The starting design is a helical minibinder of 94 residues that lays its second helix against a betaproteobacterial 8-oxo-dGTP diphosphatase, with other helices reaching the target's loops.

Target sequence: MKKIVTAAIILNESRVLIGRRKPNQALGAYWEFPGGKVENGESLVDCLKRELQEELGVNAKVSEDIFMLVDHTYDGGEIQLIAMLADIGDQQPVGTVHDFLAWAPIEELSSYKLAPADLPIAQKIIQKFGQ

Starting sequence: GNYKKYTKEEIRKILEENGFEEFLEELGVQLYFLAKSDDDILEFLDELTIEELKDLIVEFFEENPEFFENYLEGEWSEAFKGFEEWLKEIVENQ

Computed backbone of the complex, before any changes:
Amino acid sequence: MKKIVTAAIILNESRVLIGRRKPNQALGAYWEFPGGKVENGESLVDCLKRELQEELGVNAKVSEDIFMLVDHTYDGGEIQLIAMLADIGDQQPVGTVHDFLAWAPIEELSSYKLAPADLPIAQKIIQKFGQ
Amino acid sequence: GNYKKYTKEEIRKILEENGFEEFLEELGVQLYFLAKSDDDILEFLDELTIEELKDLIVEFFEENPEFFENYLEGEWSEAFKGFEEWLKEIVENQ
Repeated sequence: MKKIVTAAIILNESRVLIGRRKPNQALGAYWEFPGGKVENGESLVDCLKRELQEELGVNAKVSEDIFMLVDHTYDGGEIQLIAMLADIGDQQPVGTVHDFLAWAPIEELSSYKLAPADLPIAQKIIQKFGQ
Repeated sequence: GNYKKYTKEEIRKILEENGFEEFLEELGVQLYFLAKSDDDILEFLDELTIEELKDLIVEFFEENPEFFENYLEGEWSEAFKGFEEWLKEIVENQ
């Protein structure tokens, strides 16, 4: 069964917000774009607004336009990862599930150990915004 | 079929001598995707240390010797699928 997962692209000047989950967990120490699984009855926009409030403590304006849709197949199933632009204005994000948050320079994004699921999204960010 | 059974101590020693770190890294990628797809798995794994994960893998192989044979033969995808289903059952029964 394919699950739908959202990811937020939060830009500030030439930087994008990424977070790293706690390093001694079984899930490893990957950097990732904030987001999460779409719940029943939830729109993509509402899902991402909810996730950003939960994970960063911010009220985001989420674009209805899909930045990128990526299908991932792994040995246990499939996910569809949907990246959308989100604007948090002057709010200061505070990580609740991430040990570190970084405003990563887009030109340096490839130097972060990003989760494999997020690599196609990162490549598109570099291509679209990295000049 | 009929599979040789190993003790937990034997399994851990064999794993440590035969690429356990590489197995863990590849399994970690699979578990990351599983956690993205399942909030109960995500919550369980978020509280689990790497050493506790190693312990669960050893327990899984002890209880499921056919999947340990997959590991030994280099058929890791089958072992990952088995572990993921076993993990879902453990989490569901909590």

On binder helix 2, F33 rests against target H72, Y74, I79 and A117, while Y32 and K36 engage target E32. Helices 3 and 4 meet the target loop around A26, and helix 6 meets the loop at D75 and G76. All structures and effects here are computed, not measured, and real binding may differ. Substitutions are always in the binder, and each design is made from and compared with the parent sequence, the best so far.

The first design, Q30H, replaces a glutamine that lies against target D75 and hydrogen-bonds to its backbone. In this variant, predicted recognition of the target is far poorer. No reliable pose emerges; the stiffer histidine may be unable to reproduce the hydrogen bond.

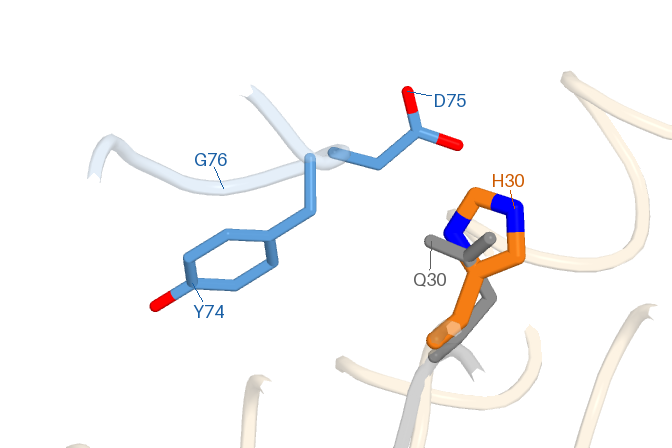
Q30H, with the old side chain gray, the new one orange, and target Y74, D75 and G76 blue. In every panel, a dashed line is a polar contact in that particular model; the discussion ignores those that don't recur across predictions.

D39L removes a negative charge on helix 3 that sits near another, target E39. The model suggests that this leaves affinity far lower than before. The binder cannot be placed with confidence, so contacts do not explain why removing an apparent repulsion hurts.

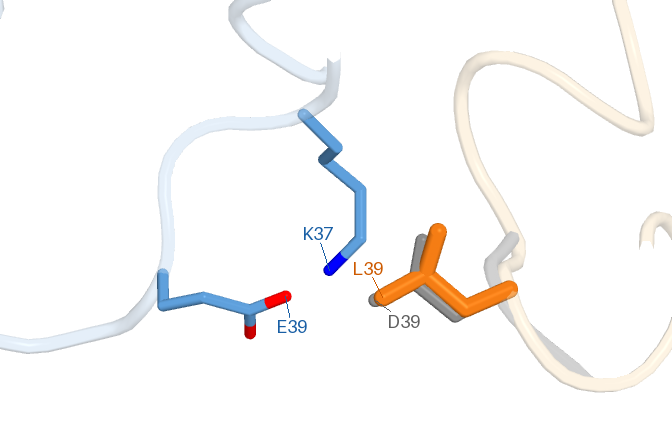
D39L laid onto the parent's pose, near target K37 and E39.

Y32E, L45F and L53F come together. Y32 hydrogen-bonds to target E32 and touches A115 and A117, while the leucines touch target L27 and A26, respectively. The trio severely compromises predicted affinity and leaves the pose uncertain. A glutamate facing target E32 could be repelled, though the bulkier phenylalanines may also contribute.

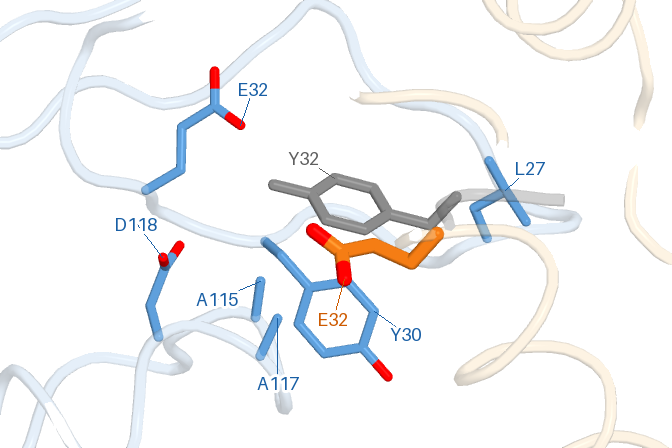
Y32E among target Y30, E32, A115 and A117.

E84H changes a helix 6 glutamate that hydrogen-bonds to the backbone of target G76. Modelled recognition is much poorer in this variant. There is no dependable pose, but the ring may fit poorly against this loop.

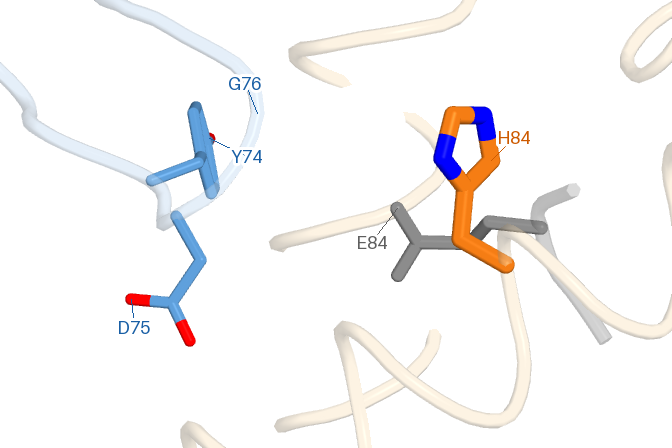
E84H beside target Y74, D75 and G76.

V29E, F33Y and S37V all alter helix 2. V29 touches target P116, F33 occupies the patch around target H72 and I79, and S37 touches target K3 and hydrogen-bonds to Y74. The model suggests that they leave affinity higher, and all three enter the parent sequence. E29 still touches target P116. Y33 keeps the old ring's contacts, adds target P116 and hydrogen-bonds to the A117 backbone. V37 stays on target K3 and makes a backbone hydrogen bond to K37. The tyrosine hydroxyl plausibly helps anchor the ring, but its share is not isolated.

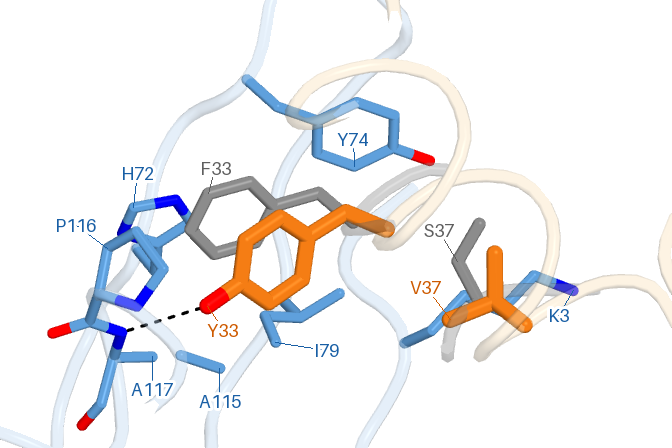
F33Y and S37V with target K3, H72, Y74, I79, P116 and A117.

Next come Y33F, V37T and I50V, at residues touching the target's A117 patch, K3 and A26, respectively. The combination compromises predicted affinity. F33 keeps its packing but loses the hydrogen bond, T37 keeps valine's contacts, and V50 shifts to target Q25. The missing hydroxyl is one possible cause.

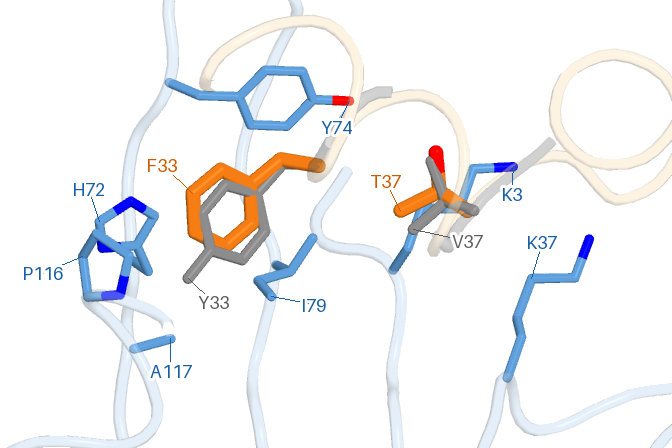
Y33F and V37T with target K3, K37, Y74 and A117.

I11V, Y33L and E84L change a residue with no lasting target contact, the central tyrosine, and the glutamate bonded to target G76 near the like-charged D75. Predicted recognition is about the same, and the parent sequence stays. L33 reaches only target H72 and Y74, but L84 settles on D75, and binder Q30, L34 and V37 gain packing on target Y74 or I79. These gains may offset the lost ring.

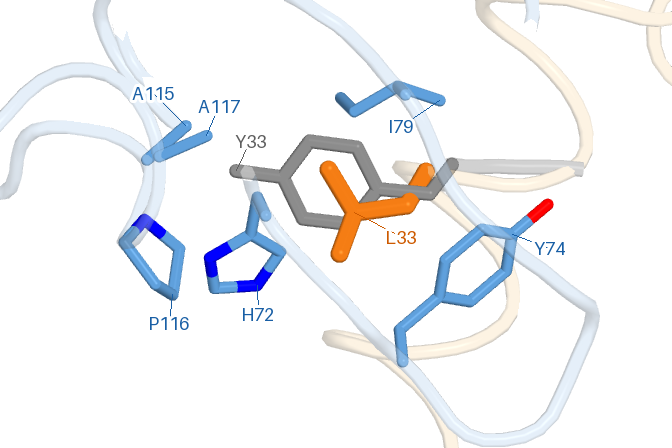
Y33L near target H72, Y74, I79 and A117.

K81R exchanges a lysine lying against target D75. The model leaves affinity roughly where it was, and the substitution is not kept. Arginine adds a salt bridge to D75, which perhaps brings little where a positive charge was already close.

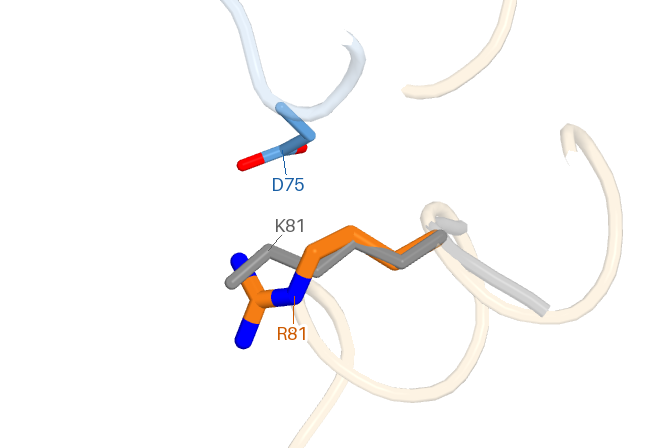
K81R beside target D75.

Y33N, K36Y and L53Y replace the central tyrosine, a lysine that touches target V5 and pairs with E32, and a leucine on target A26. Together they sharply cut expected affinity. No trustworthy pose remains, possibly because ring packing and a salt bridge are removed at once.

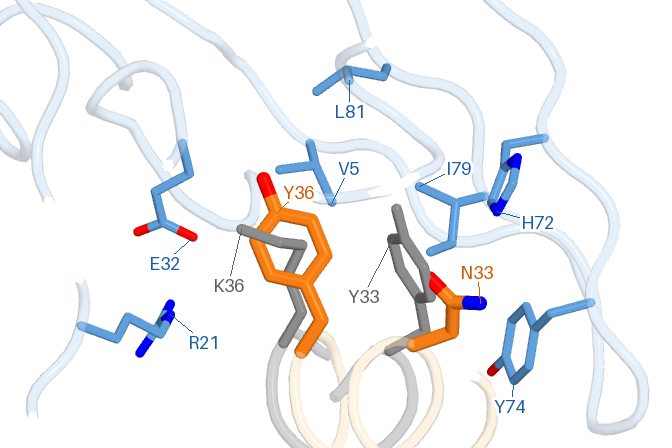
Y33N and K36Y with target V5, R21, E32, H72 and Y74.

L48V shortens a binder loop residue whose backbone hydrogen-bonds to target N24. In this variant, predicted recognition is better, and V48 joins the parent sequence. It nestles against target A26, with a hydrogen bond between their backbones, while binder D39 and D46 gain salt bridges to target K37 and R21, respectively. The smaller side chain may let this region seat better, despite some lost packing at binder K36 and L53.

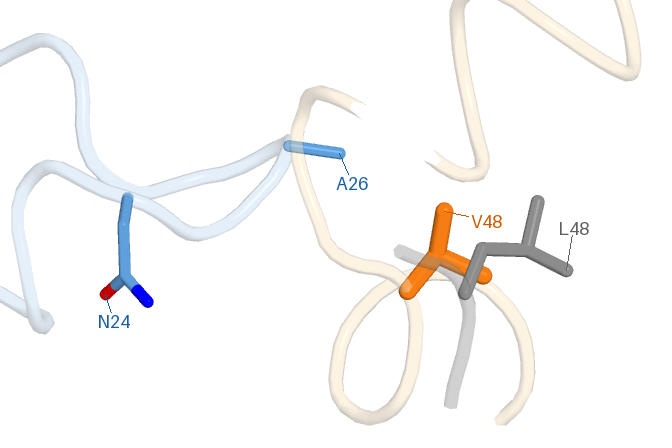
L48V with target N24 and A26.

K8L changes a helix 1 lysine that has no stable contact with the target. The model suggests that it leaves affinity lower. Leucine makes no stable contact either, yet the salt bridge from binder E25 to target K113 and some helix 2 packing disappear. The effect is presumably indirect.

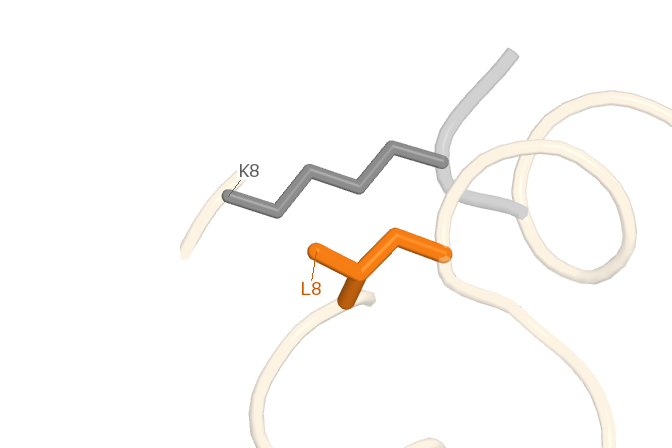
K8L, with no target residue near enough to draw.

E29D, V37A and F80P affect residues that respectively lie against target Y30 and P116, meet K3 and K37, and graze D75. The set badly compromises predicted affinity, and the binder's placement becomes unreliable. Proline may disrupt helix 6, and the shorter side chains may lose packing.

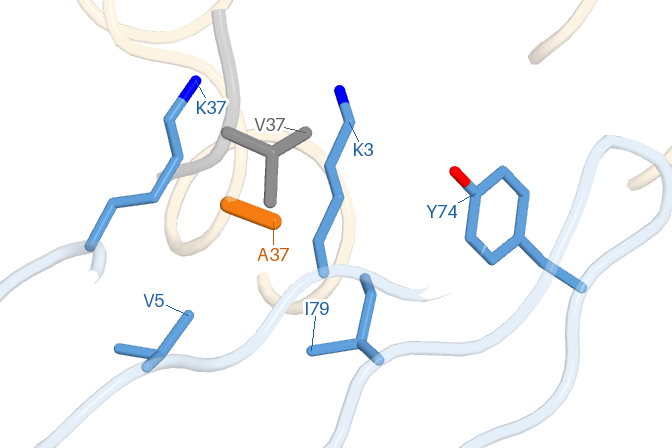
V37A among target K3, V5, K37, Y74 and I79.

E29D is next combined with D39E and K81M. E29 touches target Y30 and P116, D39 pairs with target K37, and K81 rests on target D75. Modelled recognition is far poorer. D29 hydrogen-bonds to target Y30 and M81 stays on D75, but the binder's new E39 loses touch with the target, and its E25 parts from K113. The lost salt bridges may matter, though no single substitution can be blamed.

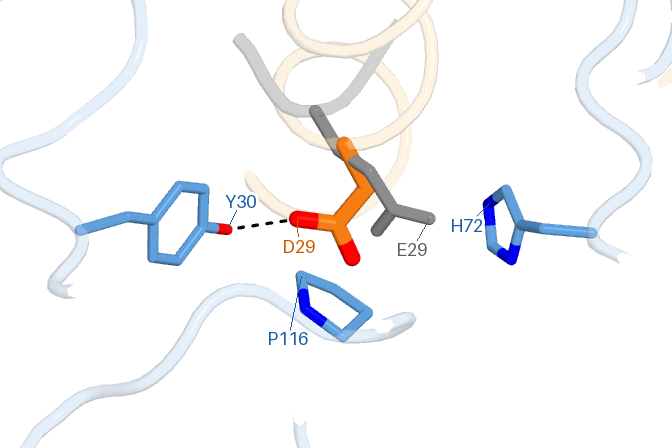
E29D with target Y30, H72 and P116.

V48I enlarges the valine seated on target A26. The model puts affinity lower than before. I48 has no lasting contact, binder I50 leaves target N24, and binder D46 loses target R21. Like leucine, isoleucine may be too large for the loop to sit at its best.

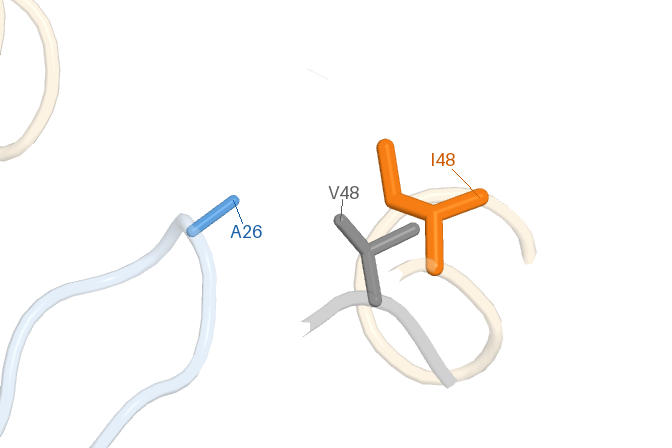
V48I near target A26.

E84M replaces the glutamate bonded to the backbone of target G76. The substitution boosts predicted affinity and is carried forward. Methionine lies across target Y74, D75 and G76, although binder D46 loses its salt bridge and V48 its hydrogen bond to target A26. A flexible, uncharged chain probably follows this acidic loop better than glutamate or a rigid histidine.

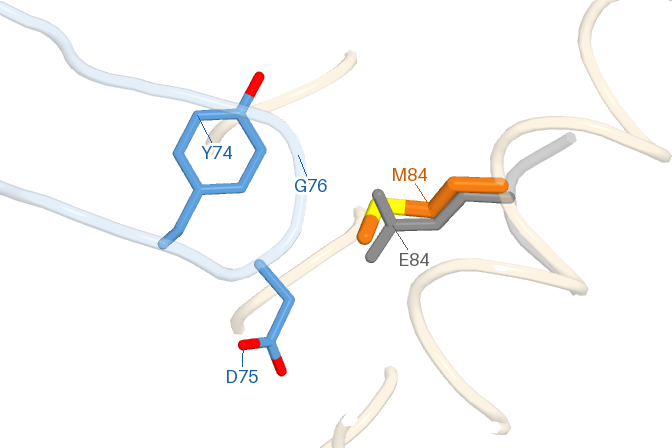
E84M with target Y74, D75 and G76.

S77Y replaces a helix 6 serine that hydrogen-bonds to target D75. In this variant, computed recognition is far poorer. Tyrosine leans on D75 without that bond, and binder E25 loses target K113, suggesting that a small polar group fits better here.

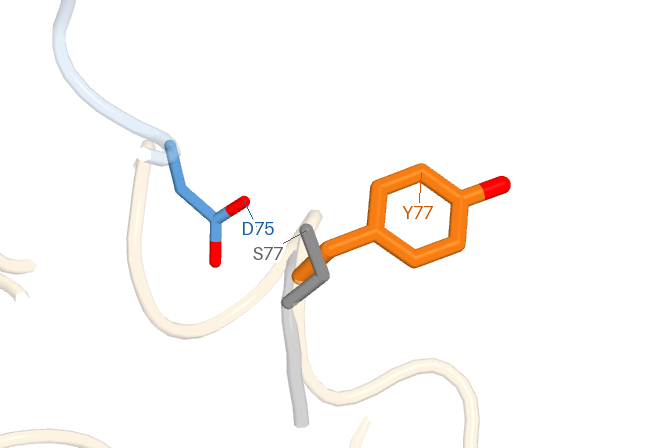
S77Y beside target D75.

The best design overall carries V29E, F33Y, S37V, L48V and E84M. It is predicted to bind far better than the start, with a confidently modelled interface.

Final sequence: GNYKKYTKEEIRKILEENGFEEFLEELGEQLYYLAKVDDDILEFLDEVTIEELKDLIVEFFEENPEFFENYLEGEWSEAFKGFMEWLKEIVENQ

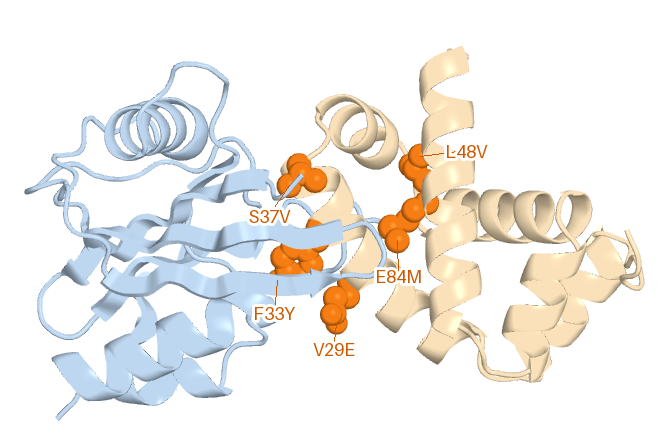
The final complex, with the target pale blue, the binder pale orange and the side chains changed from the start as orange spheres.

The predictions favor an interface carried by binder helix 2. Tyrosine at 33 fills the patch of target H72, Y74, I79, P116 and A117, and does best in company with binder E29 and V37, although leucine is tolerated in one combination. Binder Y32 and K36 hold target E32, and E25 pairs with target K113. At the target's D75 loop, the model prefers hydrogen bonds from binder Q30 and S77, either lysine or arginine at 81, and a flexible, nonpolar methionine at 84. Facing the target's N24 to L27 loop, it prefers a compact valine at 48.

The predictions argue against histidine at 30 or 84, tyrosine at 77, isoleucine at 48, and leucine in place of D39 or K8. Acid at 32, proline at 80, aspartate at 29 and loss of K36 also warrant caution, though each appears only alongside other substitutions.